# Fitting a nanobody to a BolA-like protein

A tyrosine sits on a helix of the BolA-like protein from Cryptosporidium, with glutamates and a phenylalanine nearby and a strand alongside. This patch is our binding site.

Target sequence: MNVQETIYERIFKSLNPTLLEVVDVSNCNCGYMFNIIIVSDCFSGKRILERQRLVNEAIGEIYNEIHSVTMKCYTCEEYSKSQNST

Starting nanobody: EVQLVESGGGLVQPGGSLRLSCAASGFTDDNYSMSWVRQAPGKGLEWIGRIFSSGSTIYNPSLKSLVTISRDNSKNTLYLQMNSLRAEDTATYYCAKGDSFYFSLYGYHGMDYWGQGTTVTVSS

In silico complex, binder last:
Amino acid sequence: MNVQETIYERIFKSLNPTLLEVVDVSNCNCGYMFNIIIVSDCFSGKRILERQRLVNEAIGEIYNEIHSVTMKCYTCEEYSKSQNST
Amino acid sequence: EVQLVESGGGLVQPGGSLRLSCAASGFTDDNYSMSWVRQAPGKGLEWIGRIFSSGSTIYNPSLKSLVTISRDNSKNTLYLQMNSLRAEDTATYYCAKGDSFYFSLYGYHGMDYWGQGTTVTVSS
């Protein structure tokens, strides 16, 4: 099982992102570690912890294989503003 | 040494179909994923879709109804089936391999290995 590939596929299919990046940041401490950026309007109206819960639900049981995950969860509008600060 | 060679491009009439091939060599692991990407003249790169090591596929939502990606592991060959082709599908088509897992509606995917491309022209 490729953990990075599975995380990427499940998030893509479940949350319908306009941008998705799954970066493997694992080190010699022998655990999977990922930095994830997700842009999706499924996050509209939701607090940061609710957004993270949606992502964890999408990842599902494979989450038990992961030592740590860092997430950045944006709506499309939030992401656009972050790229075009006025 | 990873080498990717696309073929099957050419001139096709609108409404037609075309299957592109990507012959892959230089790696022996069946556990890899591959993407198709295209570039229309004067435009940026547009990601078409990805086939995972499992054989599962994902596609750019705007192209999903037009394309199918498949793989023949016995030949180390990746395929892109395109149907109902239109003038806007005129582009150079590339297969690509990389370790990055990136998707964006506006750009580059961070792949490490690219083929030379095969050109598809859709013209009446």

Every structure and outcome here reflects how a computer model pictures the interface, and none is measured. Numbering runs sequentially along each chain, not by an antibody scheme.

That tyrosine is the target's Y8. The binder's CDR2 loop meets the helix, while CDR3 reaches both helix and strand. Each trial makes substitutions in the running best, initially the starting nanobody.

## 1. S53A/Y102L/L105I

In CDR2, S53 hydrogen-bonds to target E5. In CDR3, Y102 contacts target Y8 and E21, and L105 pairs its backbone with target T18. What does S53A/Y102L/L105I do?

Predicted binding is far weaker, and the binder cannot be placed reliably. The two lost hydroxyls may matter, but the effects cannot be separated. The starting design stays.

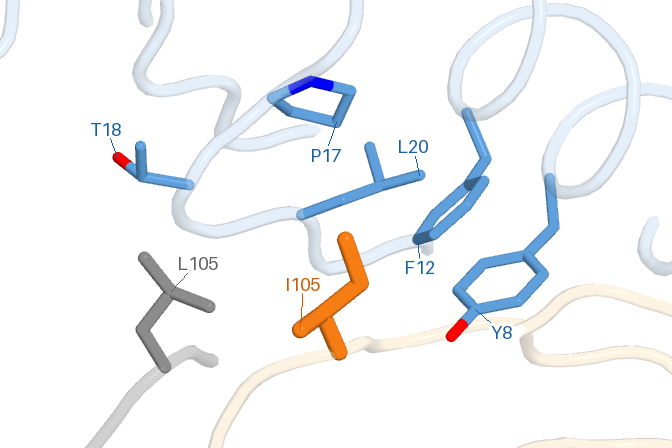
L105I laid onto the earlier pose near target P17, T18 and L20, with the old side chain gray, the new one orange and target residues blue. The close-ups each come from a single predicted structure, whose polar contacts are dashed; the discussion ignores those that don't recur across predictions.

## 2. F101Y/Y106D

In CDR3, F101 lies against target Q4, E5 and Y8 and pairs backbones with V22, while Y106 rests on target L19 and Y79. How does F101Y/Y106D fare?

Predicted affinity increases, and this becomes the running best. Y101 keeps the old contacts and adds hydrogen bonds to target N2 and E5, whereas D106 makes no lasting contact. A hydroxyl in this polar corner plausibly outweighs the lost packing.

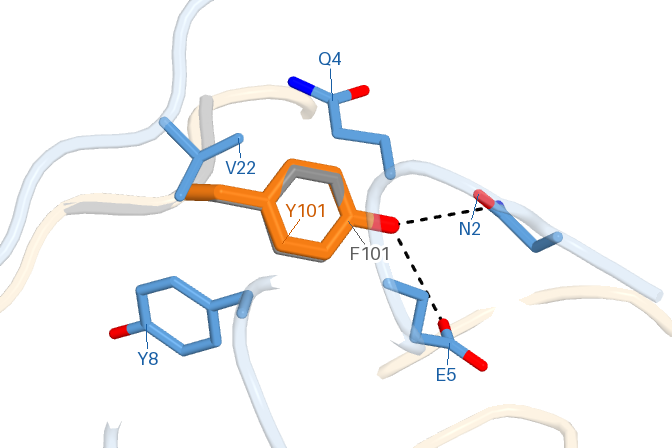
F101Y beside target N2, Q4, E5, Y8 and V22.

## 3. F52H/F103I/S104K

F52 in CDR2 covers target E5, Y8 and E9. In CDR3, F103 nestles among target Y8, F12, T18 and L19 and bonds to the L20 backbone, and S104 touches target L19. What follows from F52H/F103I/S104K?

The modelled interaction gets much weaker, so nothing is kept. No dependable structure emerges, perhaps because two hydrophobic rings are replaced at once.

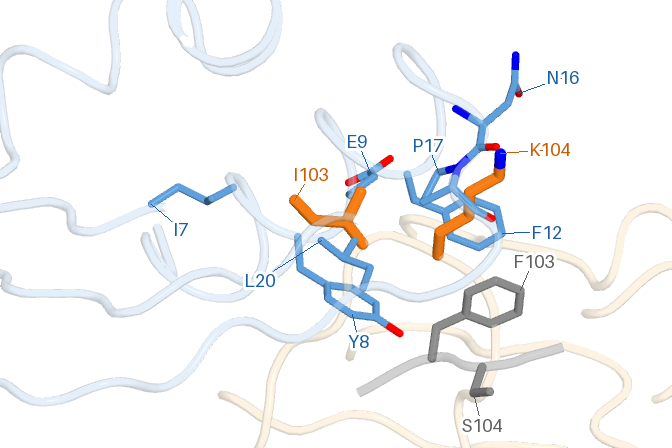
F103I/S104K laid onto the earlier pose near target Y8, F12, P17 and L20.

## 4. F52K/L105N

F52 faces target E5 and E9 as well as Y8, and L105 lies on target T18. Do the polar side chains of F52K/L105N suit these surroundings?

The pair is computed to be strongly unfavorable and is dropped. Its placement is uncertain, but lysine's charge may be a poor trade for a flat ring, even beside glutamates.

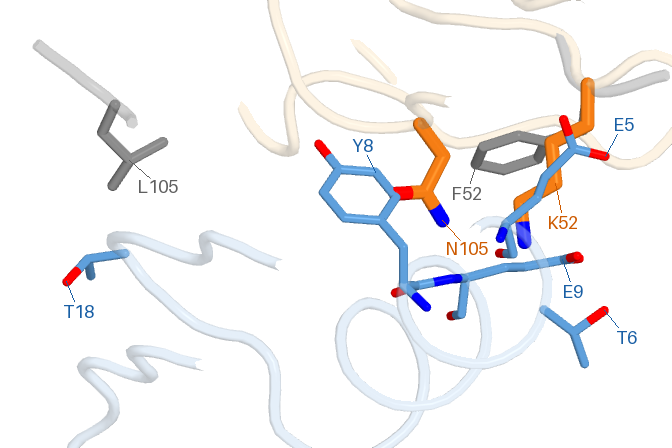
F52K/L105N laid onto the earlier pose near target E5, Y8, E9 and T18.

## 5. F52Y/F103A/S104D

What if F52Y/F103A/S104D adds a hydroxyl over the target helix, trims the side chain on target F12, and puts an acid beside target L19?

Predicted affinity decreases sharply, and the running best stands. The complex has no trustworthy arrangement. Alanine cannot fill the space of F103, a likely cause, though not an isolated one.

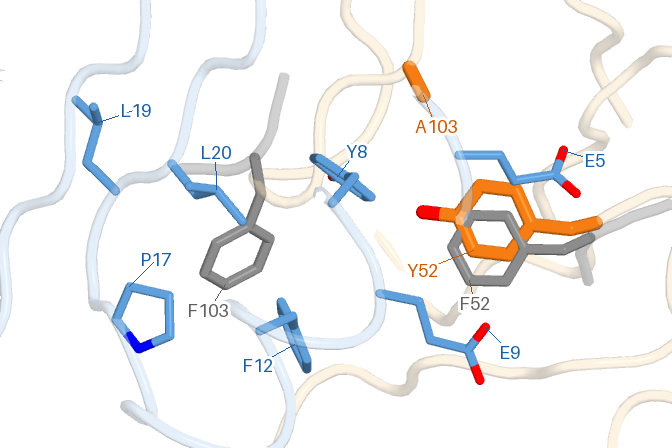
F52Y/F103A laid onto the earlier pose near target E5, Y8, E9 and F12.

## 6. Y59I/Y101T/Y102I/F103I

Y59 in CDR2 only grazes target F12, while the binder's Y101, Y102 and F103 span the target helix and strand. Can the branched side chains of Y59I/Y101T/Y102I/F103I take their place?

Binding is predicted to be much weaker, and the variant is discarded. It finds no settled position, probably because so much aromatic surface leaves CDR3.

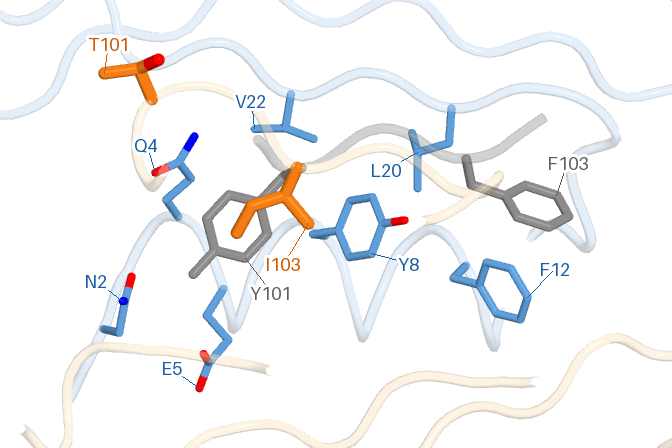
Y101T/F103I laid onto the earlier pose near target E5, Y8, F12 and V22.

## 7. N31D/F103I/L105Y

N31 in CDR1 has no regular partner, F103 leans on target Y8 and F12, and L105 on target T18. What happens when N31D/F103I/L105Y adds an acid and shifts a ring along CDR3?

The modelled interaction weakens greatly, so the running best is unchanged. The binder's location is unclear, but a ring at 105 apparently does not make up for the one removed at 103.

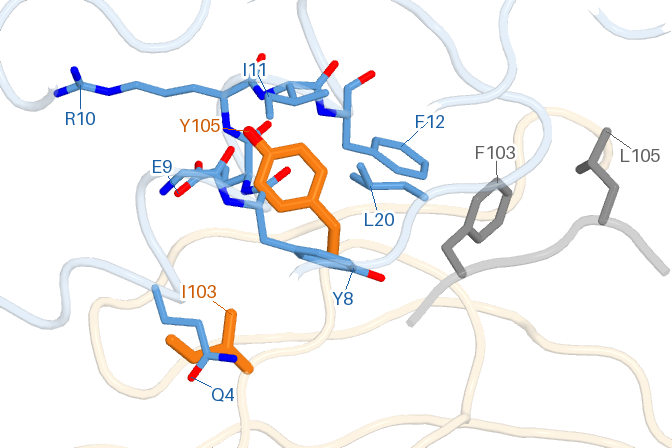
F103I/L105Y laid onto the earlier pose near target Y8, F12 and L20.

## 8. F52L/Y101F/Y102R

F52 covers the target helix, and Y101 bonds to target N2 and E5. Y102 has a backbone hydrogen bond with target Y8 and touches L19 and E21. Where does F52L/Y101F/Y102R lead?

Predicted binding is weaker, and the set is rejected. L52 keeps the same neighbors, but F101 loses the hydroxyl's bonds and R102 retains only E21. Binder S54 gains a backbone bond with target E5 as T57 loses one with target K13. The lost polar contacts may explain the decline.

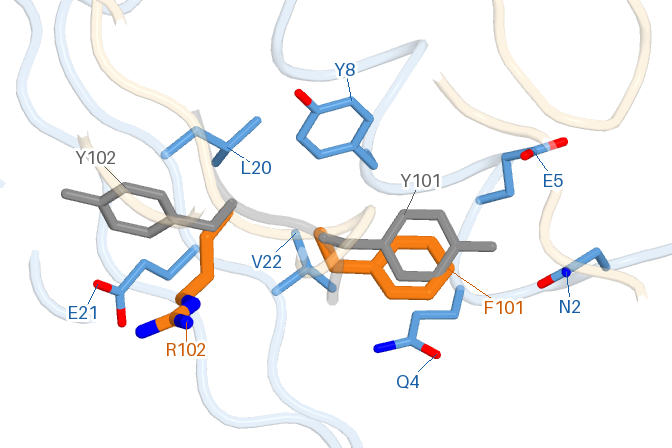
Y101F/Y102R beside target N2, E5, Y8 and E21.

## 9. S53H/S56R/Y102A/F103W

S53 and S56 in CDR2 hydrogen-bond to target E5 and E9 respectively, while Y102 and F103 lie along the target strand. How does the site respond to S53H/S56R/Y102A/F103W?

Predicted affinity falls steeply, and none of these carries forward. With no reliable structure, we can only suspect that three larger side chains crowd the interface while alanine leaves a gap.

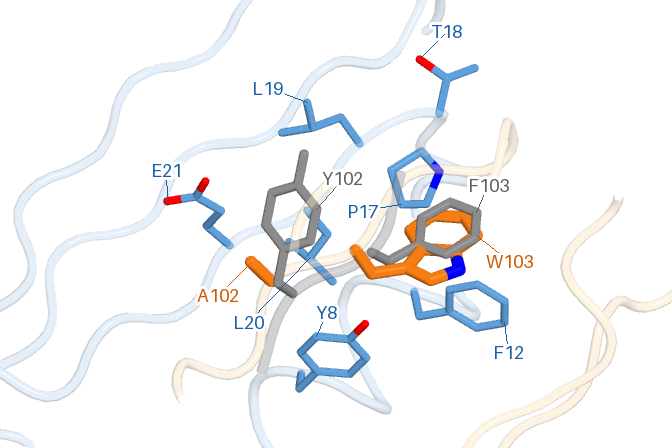
Y102A/F103W laid onto the earlier pose near target Y8, F12, L19 and E21.

## 10. S53T/S100R/L105P

S53 bonds to target E5, S100 in CDR3 has no stable contact, and L105 pairs backbones with target T18. What should we expect of S53T/S100R/L105P?

The modelled interaction gets stronger, giving a new running best. T53 keeps the E5 bonds, R100 finds no steady partner, and P105, lacking an amide hydrogen, merely brushes T18. Binder F103 also loses packing with target Y8 and L19. These contacts do not explain the gain, though proline might stiffen the loop and arginine might complement the acidic site.

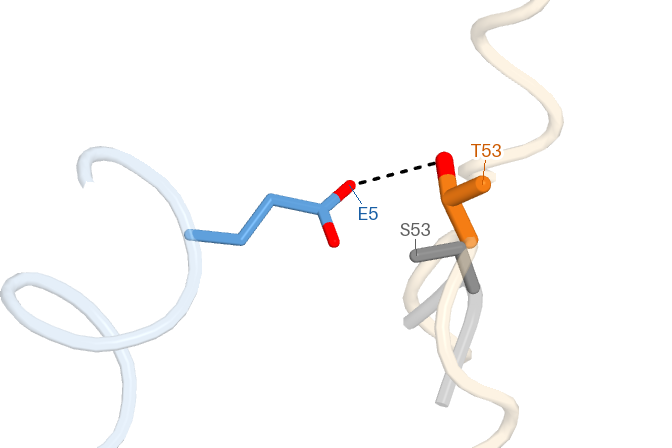
S53T beside target E5.

## 11. T57D/Y101R

T57 in CDR2 has a backbone hydrogen bond with target K13, and Y101 sits against target Q4, E5 and Y8. What comes of T57D/Y101R, which offers K13 and E5 opposite charges?

The change is computed to be highly unfavorable and is set aside. No clear binding geometry remains, suggesting that charge matching does not replace the existing fit.

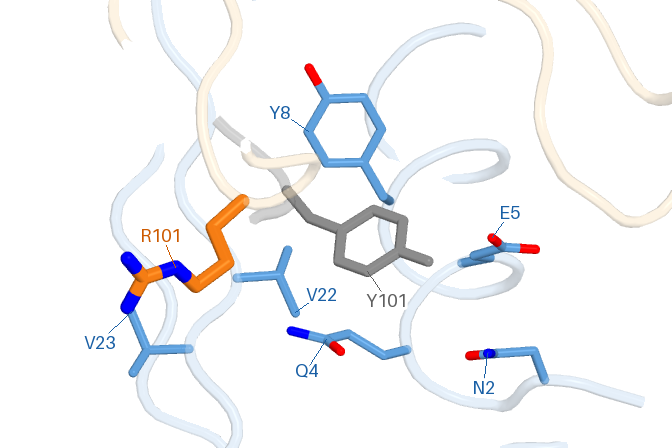
Y101R laid onto the earlier pose near target Q4, E5, Y8 and V22.

## 12. T53S/Y101F/Y102R/P105L

T53 and Y101 bond to target E5, Y102 contacts target Y8 and E21, and P105 skims target T18. How does T53S/Y101F/Y102R/P105L, three reversions plus an arginine, compare?

Predicted binding is far weaker, so the running best holds. R102 forms a salt bridge with target E21, L105 regains the T18 bond, and F103 packs more widely. Yet the binder loses hydrogen bonds from 101 to E5, 102 to Y8 and 57 to K13, which may cost more.

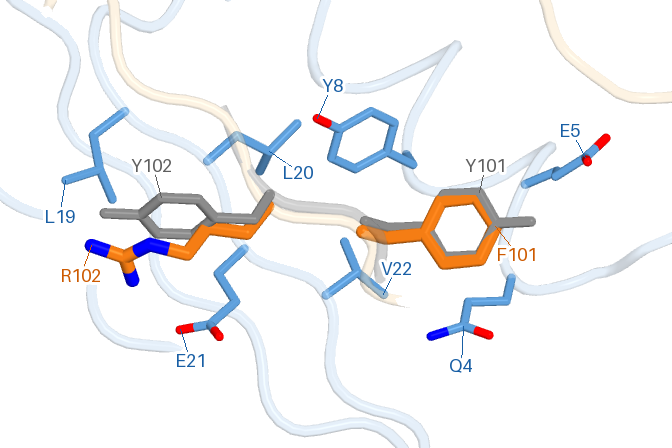
Y101F/Y102R beside target E5, Y8, L19 and E21.

## 13. T53S/F103I

T53 bonds to target E5, and F103 rests on target F12 and T18 while pairing backbones with L20. What is the effect of T53S/F103I?

There is a large decrease in predicted affinity, and neither is kept. The hydrogen bonds survive at both positions, and I103 touches target Y8, F12 and L20 but not T18. The missing ring is the likelier cause, since isoleucine offers less surface, although T53S may contribute.

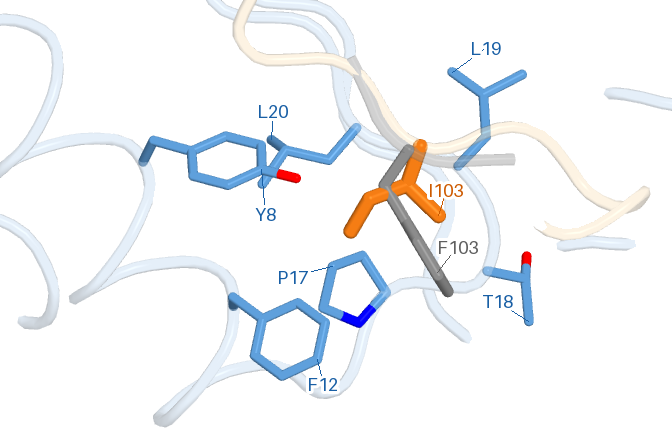
F103I among target Y8, F12, T18 and L20.

## 14. Y101F/S104D/P105L

Y101 hydrogen-bonds to target E5, while S104 and P105 scarcely reach target T18. Which way does Y101F/S104D/P105L move things?

The modelled interaction gets weaker, leaving the running best in place. D104 meets target L19, L105 bonds to target T18, and binder N31, R50 and S54 gain hydrogen bonds. However, F101 loses the E5 bond, framework W47 leaves target F12, and binder T57 and I58 leave target K13. A looser hold on the helix may be responsible.

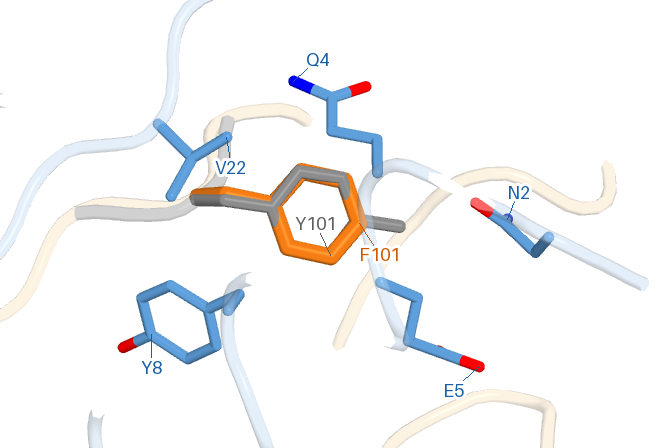
Y101F beside target N2, Q4, E5, Y8 and V22.

## 15. Y101F/Y102I

With Y101 bonded to target E5 and Y102 contacting target Y8 and E21, how does the more hydrophobic pair Y101F/Y102I do?

It is computed to be unfavorable, and both tyrosines stay. I102 preserves its predecessor's contacts, while F101 again lacks the E5 bond. That points toward the hydroxyl at 101, without ruling out the ring at 102.

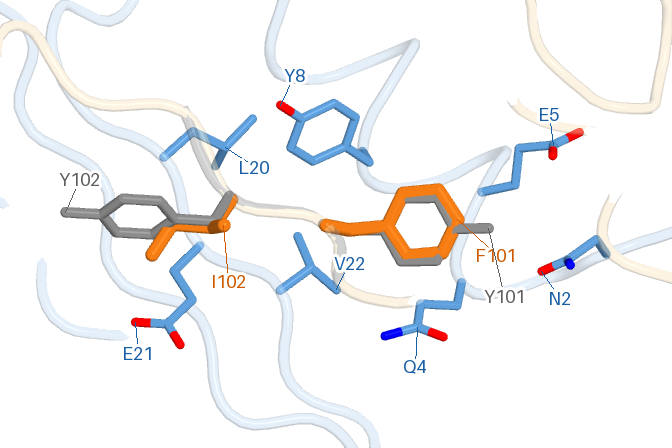
Y101F/Y102I beside target E5, Y8, E21 and V22.

## 16. F52L/Y102F

F52 lies over target E5, Y8 and E9, and Y102 meets target Y8 and E21. Does F52L/Y102F make a difference?

Predicted binding becomes much weaker, and the pair is dropped. Both new residues keep the same partners, but binder T57 and I58 lose target K13. Perhaps F52 helps seat CDR2, though the contacts hardly explain so large a fall.

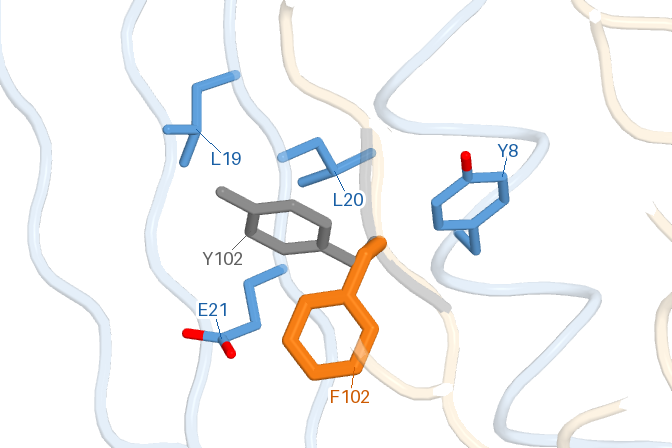
Y102F beside target Y8, L19, L20 and E21.

## 17. D30S/N31D/G98S/S104D

D30 in CDR1 and G98 in CDR3 have no consistent target contact, while N31 just grazes target E5 and S104 target T18. What does D30S/N31D/G98S/S104D bring?

Predicted affinity increases, and all four are kept. D104 lies against target L19, and the other three make no persistent contact. Elsewhere, binder R100 gains a salt bridge with target E21, while T53 packs against target E5 and S54 gains a backbone bond with it. The loops may settle differently, but no single substitution can take the credit.

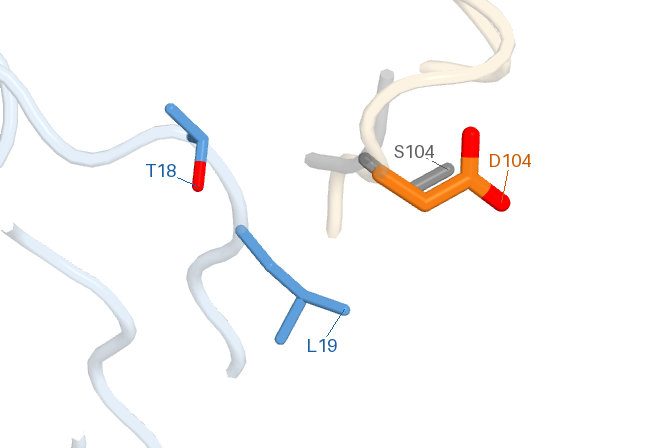
S104D beside target T18 and L19.

## What this target wants

The best design overall comes from trial 17, and its predicted binding is far stronger than at the start. It carries D30S/N31D/S53T/G98S/S100R/F101Y/S104D/L105P/Y106D, and its interface is modelled with confidence.

Final sequence: EVQLVESGGGLVQPGGSLRLSCAASGFTDSDYSMSWVRQAPGKGLEWIGRIFTSGSTIYNPSLKSLVTISRDNSKNTLYLQMNSLRAEDTATYYCAKSDRYYFDPDGYHGMDYWGQGTTVTVSS

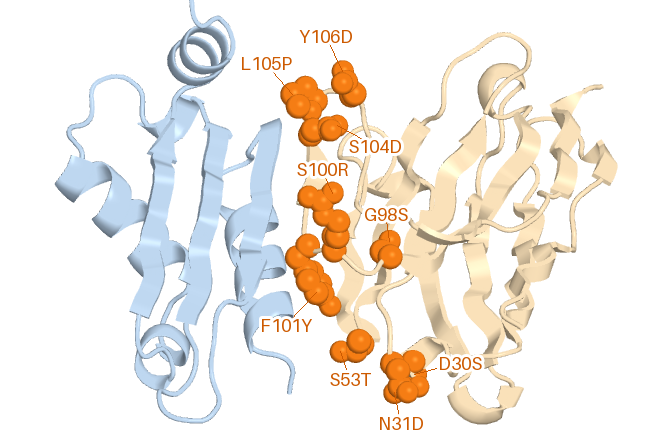
The whole final complex, with the target pale blue, the binder pale orange and side chains that differ from the start as orange spheres.

The predictions favor an aromatic run in CDR3. Binder Y101 packs against target Y8 and offers a hydroxyl to E5, Y102 lies on target E21, and F103 fills the space around target Y8, F12 and L20. Backbone bonds from 101 and 103 to target V22 and L20 align the loop with the strand.

Along the helix, they favor phenylalanine at binder position 52, small hydroxyl-bearing residues at 53 and 56 for target E5 and E9, and W47, T57 and I58 holding the target's F12 and K13 end. Around this core, the best design accommodates arginine at 100 facing target E21, aspartate at 104 and proline at 105.

The predictions disfavor replacing binder F52, Y101, Y102 or F103, even with similar side chains or seemingly complementary charges. Because substitutions always come in groups here, each of these preferences is an inference from recurring patterns.